Researcher: The target is the Celp0028 effector like protein from Hypocreomycetidae.

Target sequence: MLSSNLLAAFLLSSVTALPSSRTYAPDDVIVILSDGSTGVMKAAEYDLLEAGTPVASPAASQNDTAASPISRRCEQSTEFQVISDEVLLGWDIAISPIAASIDGDATIAVSAGHSVSNTLSIGSSISTSFAEGILGMSMSIDYSQTWSTENSQSLSFAIPAGKYGVIISQPSIRRITGHVWSGCTDGPERKRTDFTSDSYENQNYGSMLWIKGVLRLCSSDKYPIPFCNGQGEHR

Starting minibinder: QNLGLSPEEMAEVIREFARRLEELARRLRAASTAEFDREFLAYADALIRQIEEHPDEQTDEQKHFLLSLLIEVGERILARALRQ

The two are predicted to dock like this:
């Protein structure tokens, strides 16, 4: 009973190429999968399907461990230990202006100039560029990679009457967490620094090269618009 | 066209993906009793049943998309469940 109506709506989803001039409905979710399959789903179905998928924790500053002065000659070592490597749902990334709809006639489209980058957050006791070199090689992550949106009129959404709306990317994030152990190889203790690595995959949305995830409208009766996924507000 | 596969080749892909989803569902059912995971499993079971019992109601592209989606989501959910 509980899943019957949702299953029927889910199974009516179509696998089609993204249309070049279509305006998406406010509850459409654009889904493109790793194998290149594409489809549009209703938000209610997509949200129920993804309800068990973990959402990324808030971004937090990495705690620094006070570095001990190194006053003696010793062989230094740095060892990276991966603790977790998982795919999470990321927080909203706005990819359009915010607009209001009075009578349901307003639309918005993906606009240029919205960006996201692979990141490595690590305590200050370790050179970021050194850590990026080691982790980038071992985990196949390019920490210099950045994505930026383009104006994309084919990626347009209608805004419901009486609401504010913004188009968002809801990304799939590969989050790697772990420790870096550093210090003298002949010393009694090494210092631990924590790291968090967030990275994205390429995905085409028509002609726009962006990040893997879904695109959808995030709307609210009120401004600023609360994030549809994650913590925060669109302004 | 779609994947550039013959109808017989596409049917084999769909059967393989359905088998993968069944195995994923079996593993998730063993690993978790969470309510959201049970709802996901109900979707997976219903999709597999729909494909078997009503093979002409969706195109092969729709079947492939839905199976691929549930496999991708299910793998993330299973990975979370196995960590807990």
């Amino acid at each position: 009973m509980l899943s019957s109506n949702l299953l029927a709506a889910f199974l009516l989803s179509s696998v089609t190429a993204l249309p070049s001039s279509r305006t998406y409905a406010p509850d459409d979710v654009i889904v493109i999968l790793s194998d290149g399959s594409t489809g549009v789903m209703k938000a209610a179905e997509y949200d129920l399907l993804e309800a068990g998928t973990p959402v990324a924790s808030p971004a937090a500053s990495q705690n620094d461990t006070a570095a001990s002065p190194i006053s003696r000659r010793c062989e230094q070592s740095t060892e990276f230990q991966v603790i977790s490597d998982e795919v999470l749902l990321g927080w909203d990334i706005a990819i359009s202006p915010i607009a209001a709809s009075i009578d349901g006639d307003a639309t918005i489209a993906v606009s240029a100039g919205h960006s996201v980058s692979n990141t490595l957050s690590i305590g200050s006791s370790i050179s970021t560029s050194f850590a990026e070199g080691i982790l980038g090689m071992s985990m196949s992550i390019d920490y210099s990679q950045t994505w930026s949106t383009e104006n994309s009129q084919s990626l347009s959404f209608a805004i419901p009457a009486g609401k504010y709306g913004v188009i968002i990317s809801q990304p799939s994030i590969r989050r790697i967490t772990g420790h870096v152990w550093s210090g003298c190889t002949d010393g009694p203790e090494r210092k631990r620094t924590d790291f968090t690595s967030d990275s994205y995959e390429n995905q085409n949305y028509g002609s726009m090269l962006w990040i893997k995830g879904v695109l959808r409208l995030c709307s609210s009766d009120k401004y600023p618009i609360p994030f549809c996924n994650g913590q925060g507000e669109h302004r | 066209q779609n994947l550039g596969l013959s109808p017989e080749e596409m049917a084999e892909v769909i059967r393989e993906f359905a088998r993968r989803l069944e195995e994923l569902a079996r593993r998730l059912r063993a690993a978790s009793t969470a309510e959201f995971d049970r709802e996901f499993l109900a979707y997976a079971d219903a999709l597999i049943r729909q494909i078997e019992e009503h093979p002409d109601e969706q195109t092969d592209e729709q079947k492939h998309f839905l199976l691929s989606l549930l496999i991708e989501v299910g793998e993330r959910i299973l990975a979370r469940a196995l960590r807990q």

Modeller: None of these binders has been made or tested; all structures and binding effects are predictions.

Researcher: Binder L69, in helix 3, rests against target L33, M41 and L49. Does L69V hold onto the target as well as the starting sequence?

Modeller: No, it is predicted to hold on far less well, with no reliable binding pose. Valine is probably too short to fill this hydrophobic patch. The parent sequence stays.

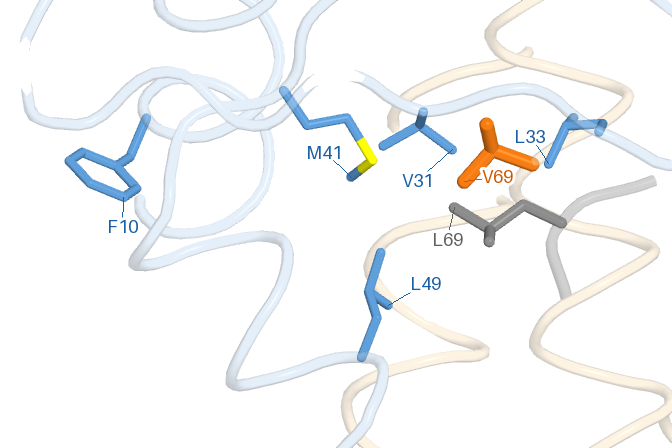
L69V near target L33, M41 and L49, with the old side chain gray, the new one orange and target residues blue. Throughout, dashed lines are the polar contacts of just the one model drawn; a bond that most other predictions lack is treated as absent in the text.

Researcher: Binder E61, also in helix 3, makes no consistent target contact. Is E61L worth pursuing?

Modeller: Not for binding; the prediction is about unchanged, so we keep glutamate. Leucine finds no partner either, and binder Y43 loses contact with target L49.

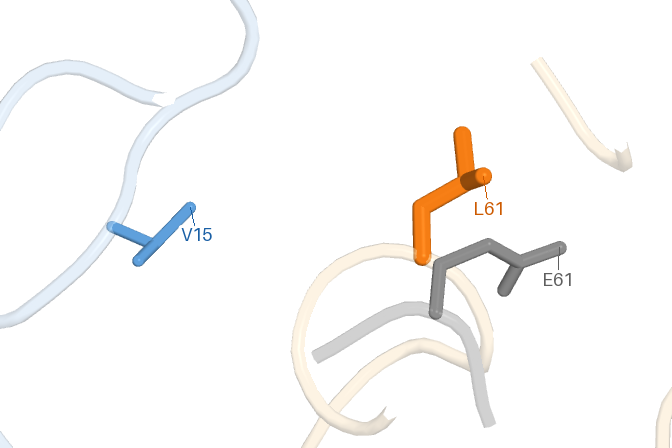
E61L near target V15.

Researcher: Binder E72, in helix 3, touches target L33, hydrogen-bonds to S34, including its backbone, and forms a salt bridge with K212. Does E72Q give the target a stronger partner?

Modeller: No, a much weaker predicted one, without a dependable pose. Glutamine has nearly the same shape but no charge, suggesting that the carboxylate matters.

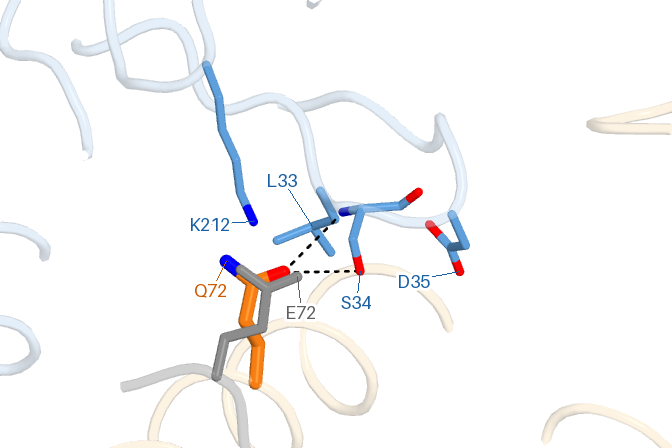
E72Q beside target L33, S34 and K212.

Researcher: Binder V73, on the same helix, sits against target L49. Does V73G hold on as well as the parent sequence?

Modeller: No, its predicted hold is far weaker. Glycine only grazes L49, the binder shifts, and its helix 2 loses contacts with target L11, L49 and A51. Removing the side chain probably leaves a gap and may loosen the helix.

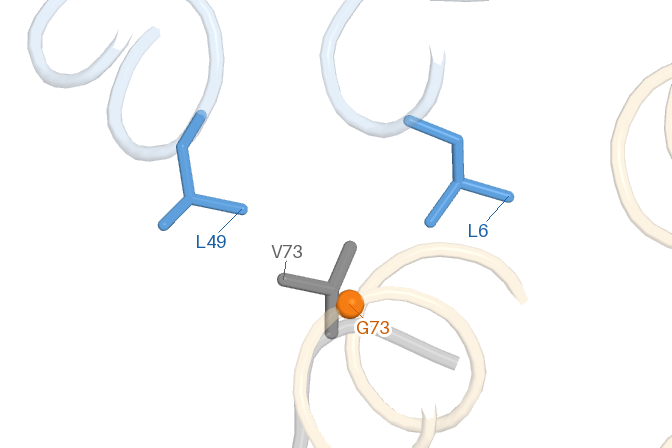
V73G near target L6 and L49, with the old binder overlaid on the new pose.

Researcher: Back at binder L69, against target L33, M41 and L49, is L69F worth pursuing?

Modeller: Yes, it is predicted to bind better and becomes the parent sequence. Phenylalanine keeps those contacts and adds target V31, Y46 and E50. Elsewhere, binder Y43 and Q58 pick up target L11 and L12, while binder Q50 and L66 lose L11 and F10. The ring probably fills space that leucine leaves open and valine cannot reach.

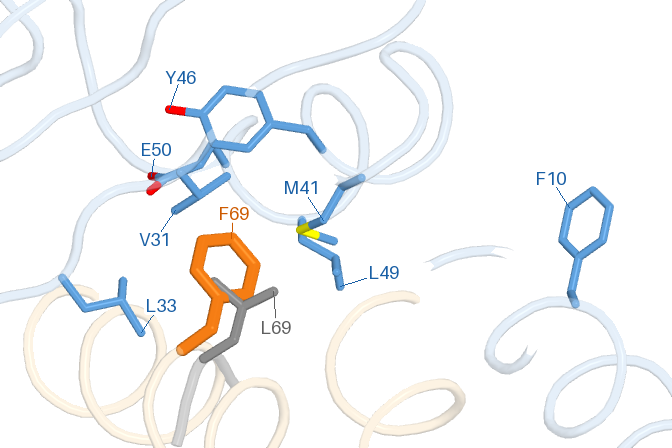
L69F among target V31, L33, M41, Y46, L49 and E50.

Researcher: In this parent sequence, Q62 of helix 3 touches target T16. Does Q62Y make a stronger partner?

Modeller: No, a far weaker one in the prediction. The binder moves, leaving tyrosine just brushing target V40, M41 and E45, and contacts with L11, L12 and S37 disappear. The ring may be too bulky for glutamine's place.

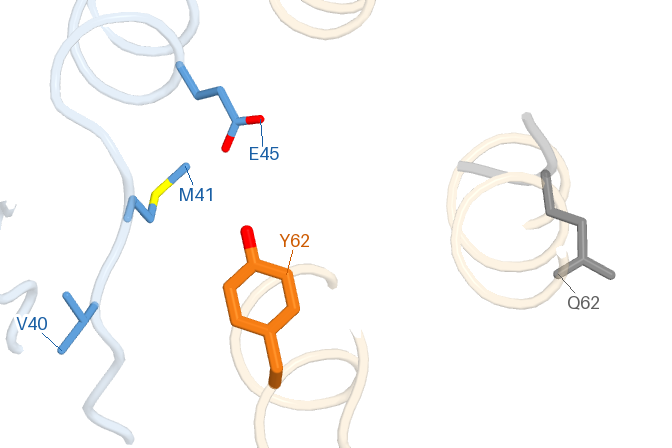
Q62Y near target V40, M41 and E45, with the old binder overlaid on the new pose.

Researcher: Binder E72 still meets target L33, S34 and K212. Does E72Y hold on as well?

Modeller: No, predicted binding falls sharply, and no trustworthy pose emerges. Tyrosine can hydrogen-bond, but like glutamine it presumably cannot replace the charge facing K212.

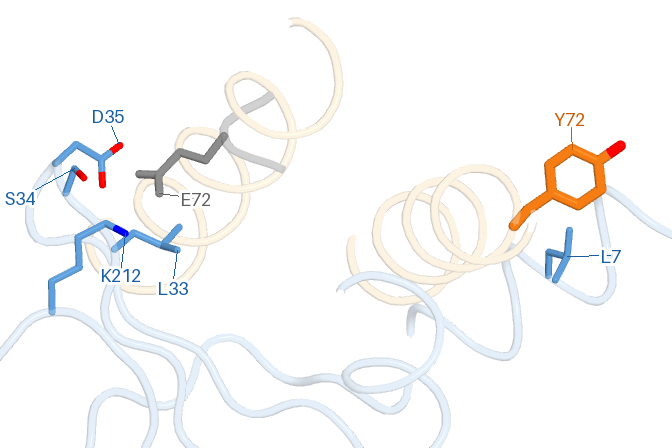
E72Y near target L33, S34 and K212, placed on the parent sequence's pose.

Researcher: Binder A46, in helix 2, only skims target S4. Is A46L worth pursuing?

Modeller: No, it is predicted to bind worse. Leucine reaches target L7, but binder Q58 loses target L12. The contacts give no clear cause, though they show that an added hydrophobic contact need not help.

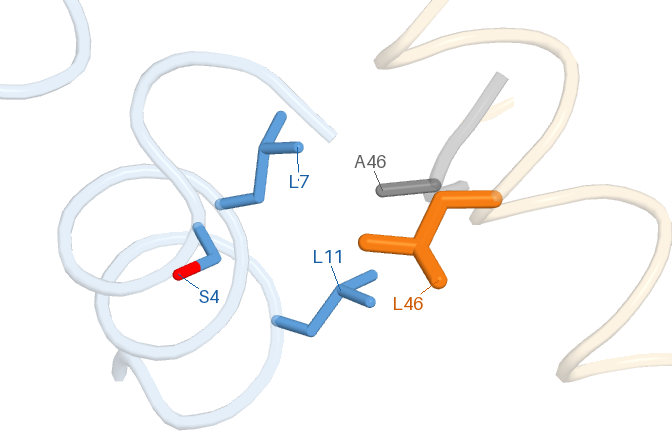
A46L beside target S4, L7 and L11.

Researcher: Does E72K, replacing the glutamate that touches target L33 and pairs with S34 and K212, give a stronger partner?

Modeller: No, the modelled partner is much weaker and has no convincing pose. Lysine removes the negative charge and probably adds repulsion from K212.

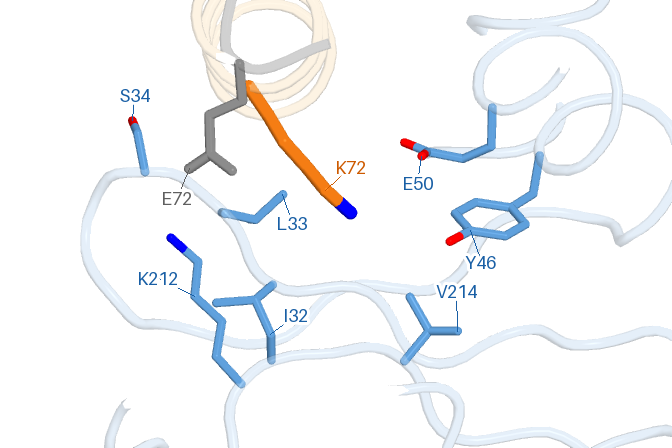
E72K near target L33, S34, E50 and K212.

Researcher: Binder F65, in helix 3, lies against target V31, L33, S37, T38, G39 and M41. Does F65Y keep the same hold?

Modeller: No, it is expected to hold far less well, and its placement is unresolved. The only addition is a hydroxyl, so the site may lack room for it or a hydrogen-bond partner to offset its burial.

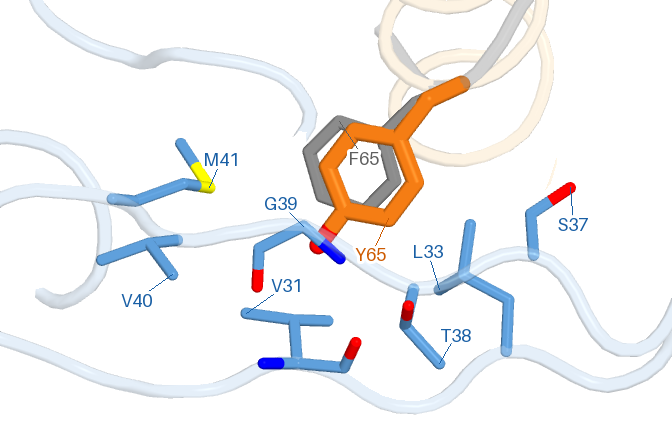
F65Y near target V31, L33, G39 and M41, placed on the parent sequence's pose.

Researcher: Binder F69 contacts target V31, L33, M41, Y46, L49 and E50. Is F69M worth pursuing?

Modeller: No, predicted binding is worse. Methionine keeps L33, Y46, L49 and E50 but misses V31 and M41. A slender, flexible chain probably fills this site less completely than a broad ring.

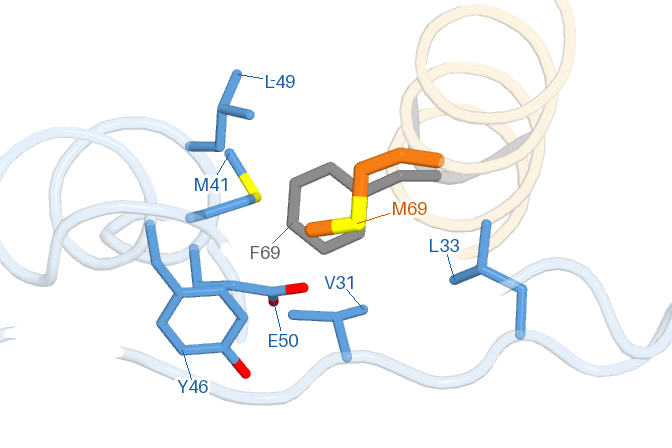
F69M among target V31, L33, M41, Y46, L49 and E50.

Researcher: Binder E57, in the loop before helix 3, makes only glancing contact with target L12. Does E57Y offer a stronger partner?

Modeller: No, a much weaker one is predicted. Tyrosine makes no lasting contact, and the binder shifts. Its M10, I14 and R15 now meet target E45, L49 and L48, while its Y43 and Q58 lose their contacts with target L11, L49 and L12. Glutamate's light touch doesn't explain such a large effect.

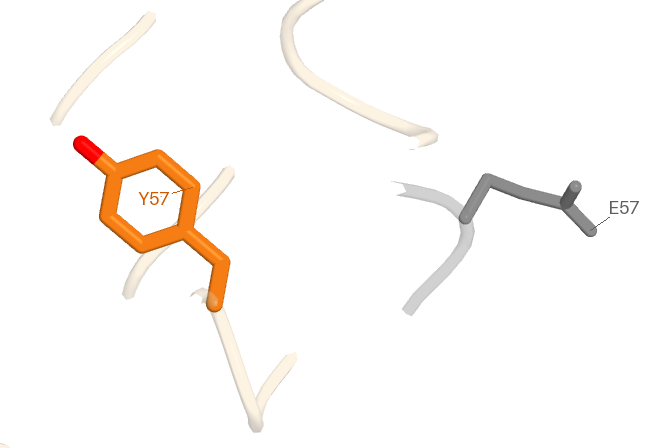
E57Y, with the old binder overlaid on the new pose and no target residue close enough to draw.

Researcher: What about E72V, where binder glutamate meets target L33, S34 and K212? Does that mutant hold on as well?

Modeller: No, the computed hold is far weaker, again without a reliable pose. Valine might suit L33, but its side chain offers neither hydrogen bonds nor charge. Every substitution here removes the carboxylate, the likeliest common cause.

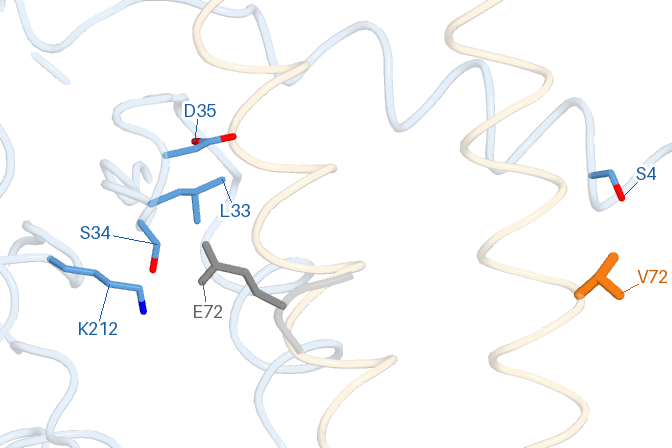
E72V near target L33, S34 and K212, placed on the parent sequence's pose.

Researcher: Is E57A worth pursuing, at the loop position that grazes target L12?

Modeller: No, it is predicted to bind far worse, with no settled pose. Since small and large replacements both fare badly, glutamate may support the loop's shape or charge balance, though the contacts cannot confirm that.

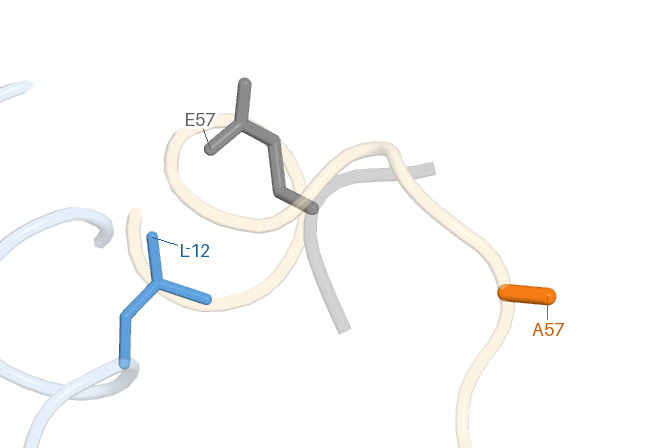
E57A near target L12, placed on the parent sequence's pose.

Researcher: Binder F36, in helix 2, rests on target A51 and G52. Does F36P make a stronger partner?

Modeller: Yes, a stronger predicted partner, and it becomes the parent sequence. Proline touches the same residues. Binder V73 and R80 gain target E50 and P54, while binder H64 and S68 lose hydrogen bonds to target S37 and D35, and binder F69 loses E50. Proline may stiffen the backbone and adjust how the helices sit, but the contacts alone don't explain the gain.

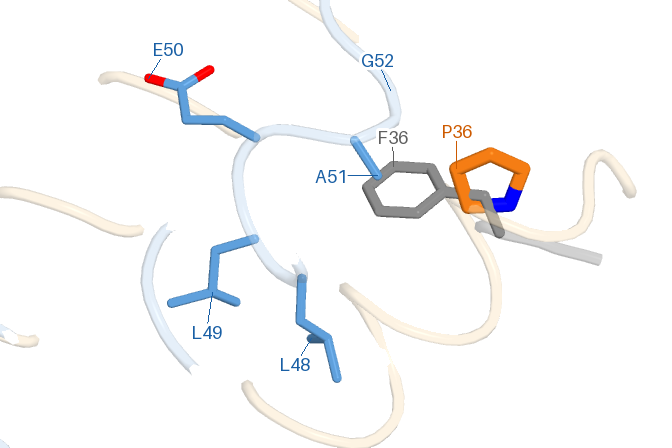
F36P beside target A51 and G52.

Researcher: Which design is best overall?

Modeller: L69F/F36P, which has a confidently modelled interface and is predicted to bind far better than the start.

Its sequence: QNLGLSPEEMAEVIREFARRLEELARRLRAASTAEPDREFLAYADALIRQIEEHPDEQTDEQKHFLLSFLIEVGERILARALRQ

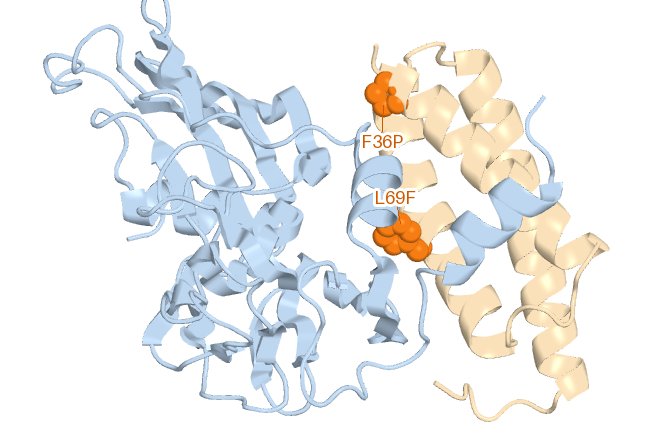
The final complex, with the target pale blue, the binder pale orange and the side chains changed by L69F/F36P as orange spheres.

Researcher: So what does this target want from a binder?

Modeller: The predictions favor a hydrophobic face on helix 3, with phenylalanines at binder positions 65 and 69 covering target V31, L33 and M41, and F69 extending to Y46 and L49. Beside them, they favor V73 and a glutamate at 72 for target S34 and K212. They also prefer proline to phenylalanine at 36, and keeping A46, E57 and Q62.

Binder F40, Y43 and L70 cover target L49 too, and binder R76, R80 and R83 form salt bridges with target E50 or E86, though no mutant probes these positions.

The predictions argue against shrinking 69 or 73, adding a hydroxyl at 65, putting bulk at 46 or 62, and removing either E72's charge or E57, however slight the latter's contact looks.